# Nanobody mutations at the surface of a Cytophagales porin

The target is a porin family protein from Cytophagales, and the sequence used may be a single domain of it. The binding site combines a short helix, several strands and nearby loops, with hydrophobic side chains set among many acidic ones.

Target sequence: MKKVVLTMFVACCAVASFAQGRFSVGPEVALPMGDFADAVGLGIGGTVRYEAPISGNLNWTATAGFLSFMKETAETPFGDVETSATAIPIQGGIKYYFTESFNGFYAAGELGVHLYKVKAELAGESDDASETEFSFAPGVGYHLGSIDIAARYQIAGDGDYLGFRIAYVFGGK

The binder is a 115-residue nanobody (VHH), numbered sequentially rather than by an antibody scheme.

Starting design: QVQLVESGGGLVQAGGSLRLSCAASGFLYLLSPRAWYRQAPGKEREWVAAILSVGTSAKYADSVKGRFTISRDNAKNTVYLQMNSLKPEDTAVYYCYVPLKPEYWGQGTQVTVSA

Modelled complex:
């Protein structure tokens, strides 16, 4: 009895999701900005996204990803300090297409959290720390067929970066 | 926009004690080394103490060893310098320092030790 009800519920939710929206996945390159650029180098990673219509040219998004920022070394009177970071964005947002849904130029905004982990190493000792930051990301992009190209500025405490995403969109026509 | 804010300076008699504080903003500097420097009038800025990790990697200049203690409160992202057995030659402006690229300095806090 309970297994049948759970199975039907899961199947119903899955059908509704596929009928209304599209998944995408793609690599992302992140240029650290401000104070973050002083501590780490270029970020590389990827994001997965679900995007579905709200009304007209307006869609909502749910995005999760992983980014790894290259270490940077600073010489100090106390030895070389190496700093690196990872980020897990978890964000919801909206996209507005200037022509039609899932096609052409769009403006976007995302809100959510970034889970940061920062690692530092000095004189053979290392330590890390984790912080959760609220994040906001205005952005723009272009959706062409099964490809979504985007740039967005991630504002997340001390971990600001400019992100460039190229994604493959499943389920488009 | 890292900001370093020193506090706790003042006037004290020789043999007395003061505790300096340096608060930093942001998670990037939670694990960074933090140091104290001082500059007496007409002299070059000199290193006093540094802390590299919680409680296990403190270093001191020979002139303050045994009298000064550096410590860190990671919950407040604040580093402390406990200065005991103060001497008139400890009179200086004390600066908080983060040795990253670019390096960051606080604005300084005056410590005056009277005979």
């Amino acid at each position: 009895m309970k297994k049948v009800v759970l199975t039907m519920f899961v199947a119903c939710c899955a059908v509704a999701s596929f009928a209304q929206g599209r998944f995408s996945v793609g690599p992302e390159v992140a240029l650290p900005m401000g104070d973050f650029a002083d501590a780490v180098g270029l970020g590389i990673g990827g994001t997965v996204r679900y995007e579905a219509p709200i009304s007209g040219n307006l869609n909502w998004t749910a995005t999760a990803g992983f980014l790894s920022f290259m270490k940077e070394t600073a010489e100090t009177p106390f030895g070389d300090v190496e700093t690196s970071a990872t980020a897990i964005p978890i964000q919801g947002g909206i996209k507005y297409y200037f022509t039609e849904s899932f096609n052409g130029f769009y403006a976007a905004g995302e809100l959510g959290v970034h889970l940061y982990k920062v690692k530092a190493e000095l004189a053979g000792e290392s330590d890390d720390a984790s912080e959760t930051e609220f994040s906001f990301a205005p952005g723009v992009g272009y959706h062409l067929g099964s490809i979504d190209i985007a740039a967005r500025y991630q504002i997340a405490g001390d971990g600001d970066y400019l992100g460039f995403r190229i994604a493959y969109v499943f389920g488009g026509k | 926009q890292v900001q370093l804010v020193e506090s706790g300076g003042g006037l004290v008699q020789a043999g007395g004690s003061l505790r300096l504080s340096c608060a930093a903003s942001g998670f990037l500097y939670l694990l960074s080394p933090r140091a104290w420097y001082r500059q007496a009038p007409g002299k070059e800025r000199e290193w006093v103490a540094a802390i590299l990790s919680v409680g296990t990697s403190a270093k001191y200049a020979d002139s303050v060893k045994g009298r000064f203690t550096i410590s860190r409160d990671n919950a407040k992202n604040t580093v402390y310098l406990q200065m005991n057995s103060l001497k008139p030659e400890d009179t200086a402006v004390y600066y908080c320092y983060v040795p990253l690229k670019p390096e960051y300095w606080g604005q300084g806090t005056q410590v005056t030790v009277s005979a």

All structures and effects on binding come from computational prediction, and none has been measured. Each variant is built on, and compared with, the current lead, which is initially the starting design.

## CDR1 and CDR2

For the binder in complex with the target, F27G+L52Y is predicted to reduce affinity greatly. In the lead, Phe27 of CDR1 lies against target Tyr116, Val118, Glu131, Glu133, Asp158 and Gly159, and forms a backbone hydrogen bond with Asp158. Leu52 of CDR2 touches target Phe78 and Leu122. The variant cannot be placed reliably on the target. Glycine removes a broad packing surface and tyrosine adds bulk, but their effects cannot be separated.

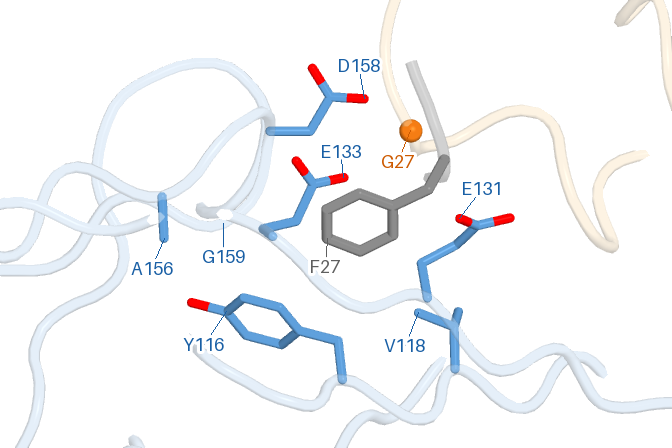
F27G, overlaid on the earlier pose near target Tyr116, Val118, Glu131, Glu133 and Asp158, with the old side chain gray, the new one orange and target residues blue. Throughout, dashed lines are the polar contacts of just the one model drawn; the discussion ignores those that don't recur across predictions.

The L52N mutation is expected to compromise affinity for the target. Asparagine is close to leucine in size but polar, and the variant's binding position is uncertain. Target Phe78 and Leu122 offer no side-chain hydrogen-bonding partners, so burying an amide against them is probably unfavorable.

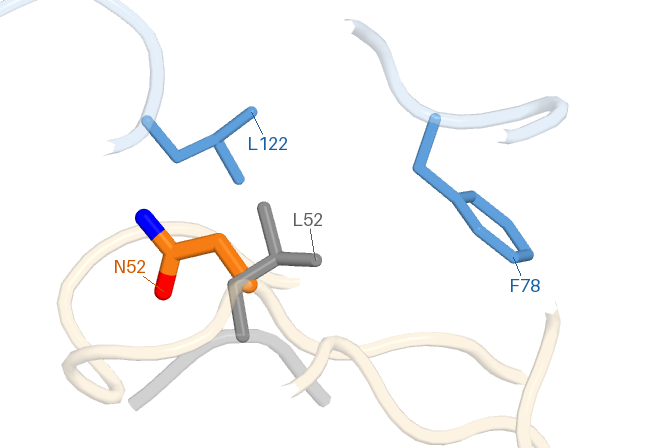
L52N beside target Phe78 and Leu122.

On this prediction, F27E would make binding weaker. The extensive contacts of the binder's Phe27 give way to a complex with no dependable geometry. Glutamate both removes the ring and brings negative charge toward target Glu131, Glu133 and Asp158, and either could explain the decline.

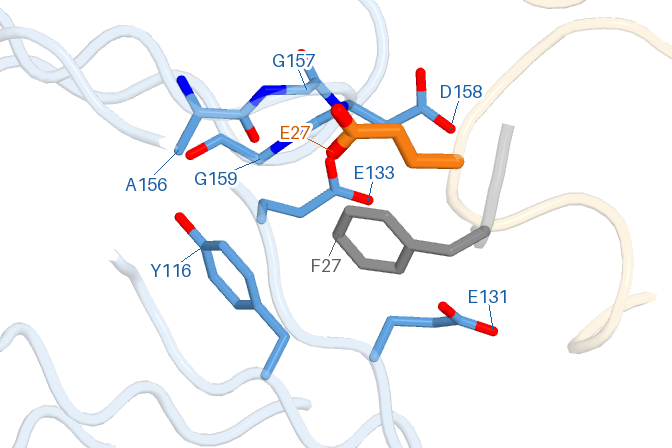
F27E, overlaid on the earlier pose near target Tyr116, Glu131, Glu133 and Asp158.

When A50T is introduced into the current lead, predicted binding holds about steady. Threonine at this CDR2 position touches target Phe78, as alanine does. The binder's Tyr97 gains contact with that ring while Leu52 loses it, suggesting that neighboring side chains can share the job of covering it. The mutation is not kept.

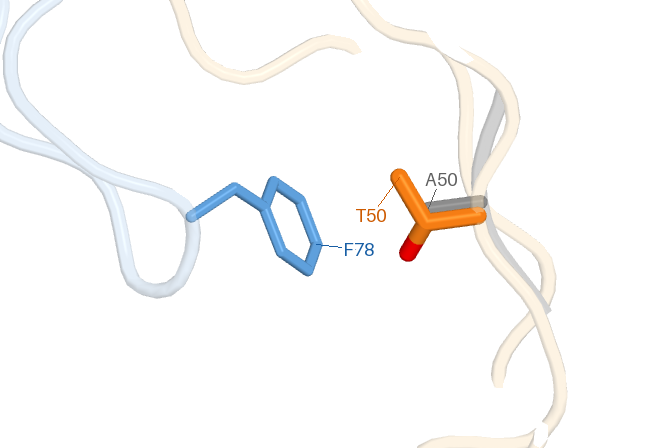
A50T beside target Phe78.

## Around the target helix and the Phe78 loop

For Y29V+Y104F, the prediction is reduced binding. In the lead, Tyr29 of CDR1 only grazes target Asp35, while Tyr104 of CDR3 hydrogen-bonds to target Asp38. The variant has no well-defined placement. Loss of the Tyr104 hydroxyl is a plausible cause, although a contribution from Y29V cannot be excluded.

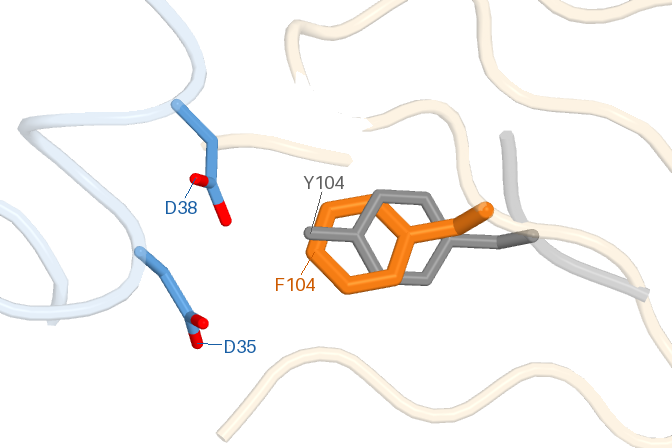
Y104F beside target Asp35 and Asp38.

In the modelled complex, L52N+P99R is an affinity-reducing change. It replaces the binder's Leu52 together with CDR3 Pro99, which rests against target Thr76 and Phe78, and no trustworthy arrangement results. Because L52N is already unfavorable alone, the variant says little about arginine at position 99.

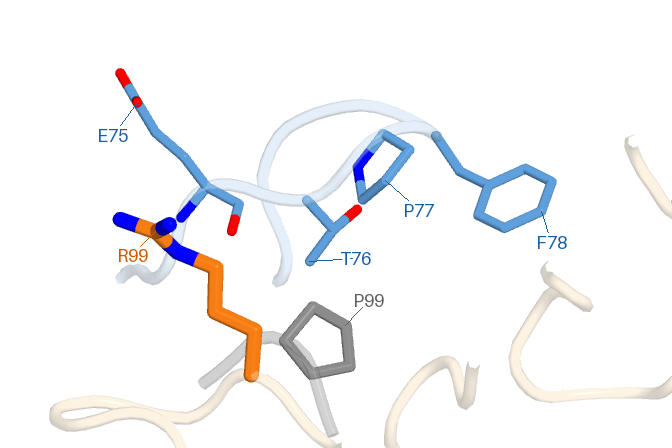
P99R near target Glu75, Thr76, Pro77 and Phe78.

The F27L+S53N mutations are predicted to compromise affinity, and they leave the binder's position unresolved. Ser53 of CDR2 has no persistent target contact in the lead, so suspicion falls mainly on the loss of Phe27. Leucine is hydrophobic but lacks the ring's flat face and reach, although this pair does not isolate that effect.

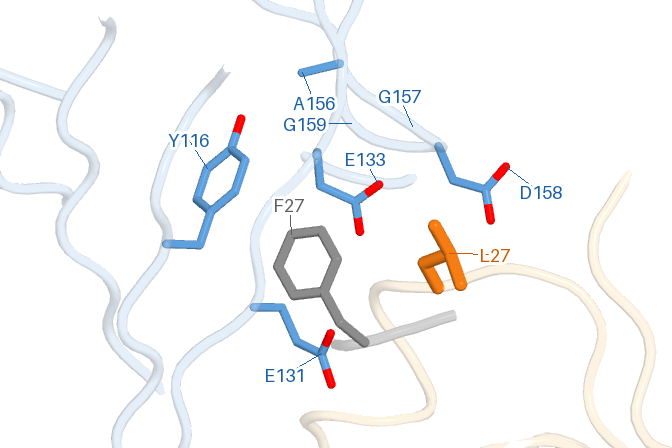
F27L near target Tyr116, Glu131, Glu133 and Asp158.

By the same calculation, L28N would weaken binding. Leu28 of CDR1 nestles against Asp35, Phe36 and Ala39 of the target helix and also reaches Asp158. With asparagine, the model finds no convincing fit. As at position 52, an amide appears to be a poor substitute for leucine beside a target phenylalanine.

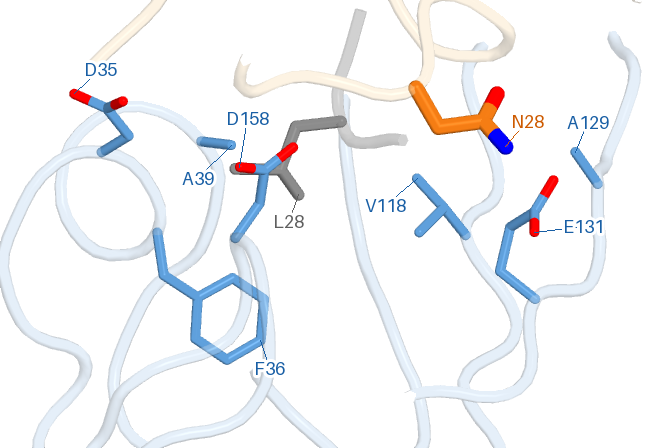
L28N, overlaid on the earlier pose near target Asp35, Phe36, Ala39 and Asp158.

With P99T in the current lead, computed binding is about unchanged. Threonine keeps the contact with target Thr76 but not that with Phe78, and the binder's Pro102 loses contact with target Asp38. Proline therefore seems dispensable at position 99, but the exchange offers no clear gain and is not carried forward.

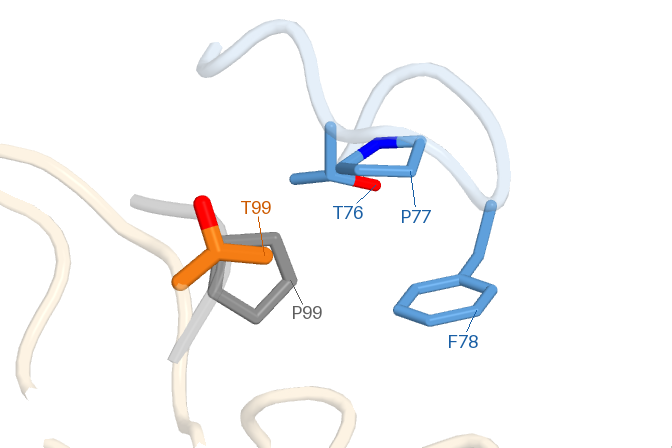
P99T beside target Thr76, Pro77 and Phe78.

## CDR1 and the acidic strands

The prediction for Y29K is little effect on binding. The binder's Tyr29 brushes target Asp35, and lysine instead brushes Asp158 without forming a salt bridge. The binder shifts, so that its Leu31, Pro33 and Tyr37 reach target Thr83, Ala120 and Phe78, respectively, while its Phe27 leaves target Tyr116, Glu131 and Glu133. These gains and losses may offset one another, and the lead is unchanged.

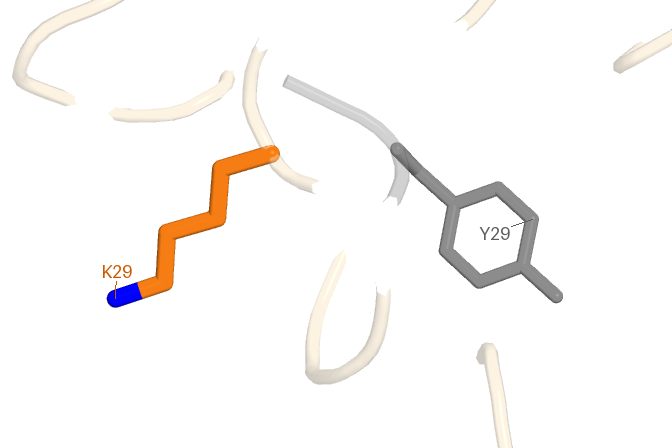
Y29K, with the old binder overlaid on the new pose and no target residue close enough to be drawn.

For the modelled complex, L30F+Y97N is a roughly affinity-neutral change. Leu30 of CDR1 sits against target Ala129, whereas phenylalanine only skims Ala129 and Glu131. Tyr97 of CDR3 lightly touches target Pro77 and Phe78, and asparagine makes no lasting contact.

Elsewhere, framework Tyr37 and Trp47 gain contact with target Pro77, while binder Phe27 loses target Tyr116 and binder Leu31 loses target Asp127 and Asp128. The interface appears to rearrange without net benefit, and neither mutation is retained.

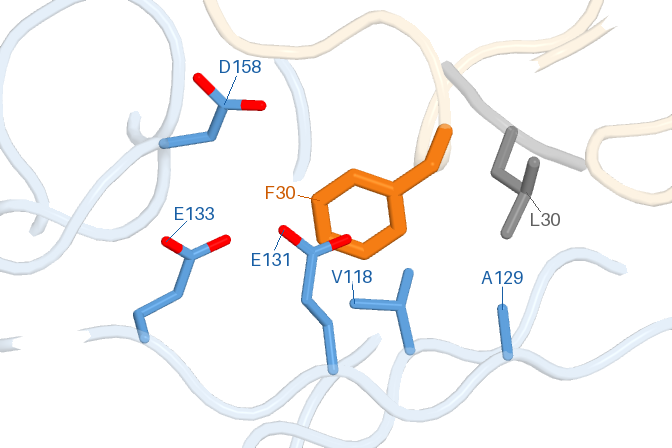
L30F near target Val118, Ala129, Glu131, Glu133 and Asp158.

The F27D mutation is expected to lower affinity for the target. The binder shifts, and in place of the ring's broad contacts, its aspartate ends up near the like charge of target Asp35. Binder Leu28 loses target Phe36, and binder Leu31 loses target Asp127 and Asp128. New contacts from binder Tyr37 to target Pro77 and Phe78, and from binder Leu52 to target Ser126, do not appear to compensate. As with glutamate, lost packing and charge repulsion are both likely contributors.

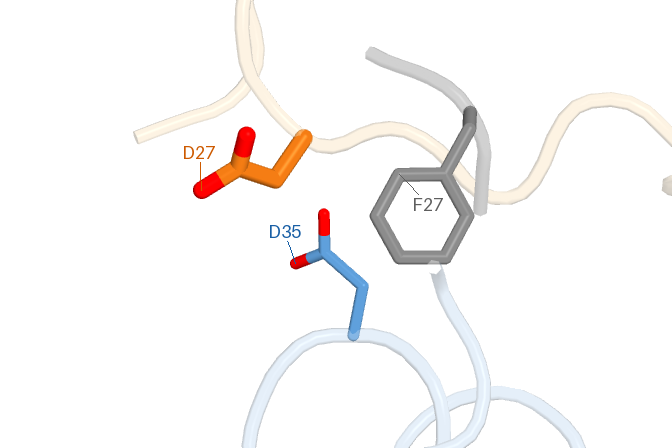
F27D and target Asp35, with the old binder overlaid on the new pose.

## The Asp127 strand and the CDR3 contacts

On this prediction, L31K+P102S would make binding stronger, and the variant becomes the current lead. Leu31 of CDR1 lies along target Ala120, Asp127, Asp128 and Ala129. Lysine keeps contact with the aspartates and forms a salt bridge with Asp127. In CDR3, Pro102 merely touches target Asp38, whereas serine also hydrogen-bonds to it. Both mutations give an acidic residue a polar partner, but neither can be credited alone.

The contacts around the target's Phe78 loop also change. Binder Tyr37 and Trp47 reach target Pro77, and binder Lys59 hydrogen-bonds to the Phe78 backbone. Binder Leu52 and Pro99 lose contact with Phe78, and Pro99 also leaves target Thr76.

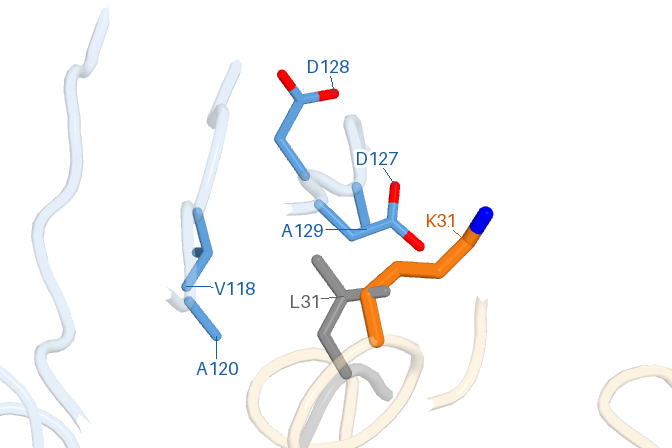
L31K near target Val118, Ala120, Asp127, Asp128 and Ala129.

When F27I+V54N is introduced into this lead, predicted binding declines. Isoleucine at binder position 27 touches only target Asp158, losing the backbone hydrogen bond and the contacts with Tyr116, Val118, Glu131 and Glu133. In CDR2, Asn54 preserves valine's contact with target Asp127 and adds a backbone hydrogen bond to it.

Binder Pro33 gains target Ala120, but binder Leu28, Leu30 and Lys31 lose contact with target Asp158, Ala129 and Asp127, respectively. The loosening of CDR1 is consistent with a need for the ring at position 27, although V54N may contribute. Both mutations are dropped.

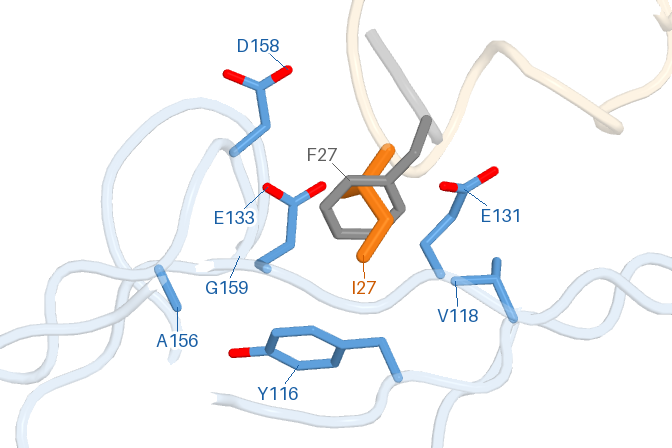
F27I near target Tyr116, Val118, Glu131, Glu133 and Asp158.

For Y97W, the prediction is enhanced binding, and the mutation is carried forward. In the lead, Tyr97 of CDR3 now rests against target Thr76 and Phe78. Tryptophan keeps these contacts and extends to Ala74 and Val81, so its larger ring probably covers this mostly nonpolar patch more fully.

Binder Tyr29 also gains contact with target Ala39. The improvement comes despite the loss of the salt bridge between binder Lys31 and target Asp127, and of packing by binder Val2 and Tyr37 against target Asp35 and Pro77, respectively.

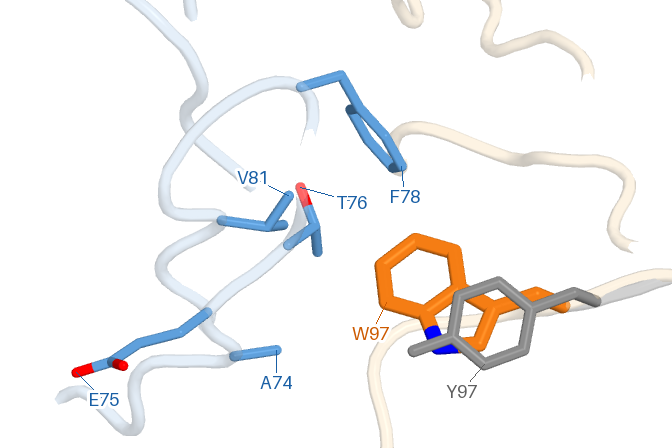
Y97W beside target Ala74, Glu75, Thr76, Phe78 and Val81.

## The resulting complex

The best design overall is L31K+Y97W+P102S. Its predicted binding is far better than that of the starting design, and its interface is modelled with confidence.

Final design: QVQLVESGGGLVQAGGSLRLSCAASGFLYLKSPRAWYRQAPGKEREWVAAILSVGTSAKYADSVKGRFTISRDNAKNTVYLQMNSLKPEDTAVYYCWVPLKSEYWGQGTQVTVSA

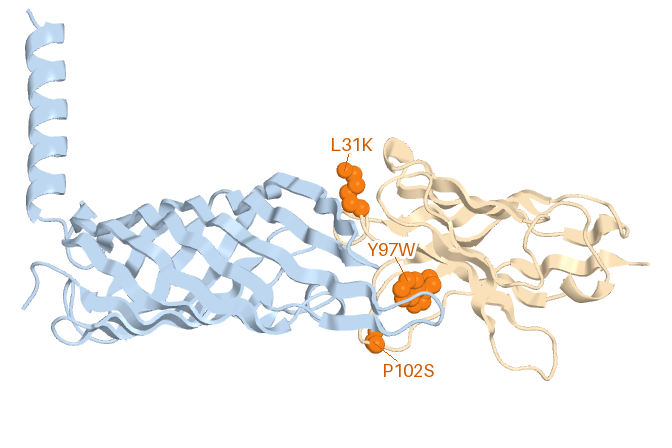
The whole final complex, with the target pale blue, the binder pale orange and the side chains that differ from the start as orange spheres.

## What the target wants from a binder

The predictions favor a hydrophobic core of contacts in CDR1. Phe27 covers the target patch around Tyr116, Val118 and Asp158, and every variant that replaces it fares worse, although only the acidic replacements are tested alone. Leu28 supplies a nonpolar side chain against target Phe36.

Around the target's Phe78 loop, the predictions favor a large aromatic at binder position 97, with Trp47 and the small Ala35 and Ala50 also contacting Phe78. Binder Leu52 is best kept nonpolar, probably for target Leu122, since its contact with Phe78 can be lost without an overall penalty.

At the acidic edges, positive or hydrogen-bonding side chains are favored, with Lys31 beside target Asp127 and Asp128, and Ser102 bonded to target Asp38. They are supported only as a pair, and the lysine's salt bridge does not persist in the final design. Binder positions 29, 50 and 99 each tolerate a single substitution without clear benefit. The predictions argue against removing the ring at position 27, placing negative charge there, or exchanging Leu28 or Leu52 for a polar amide.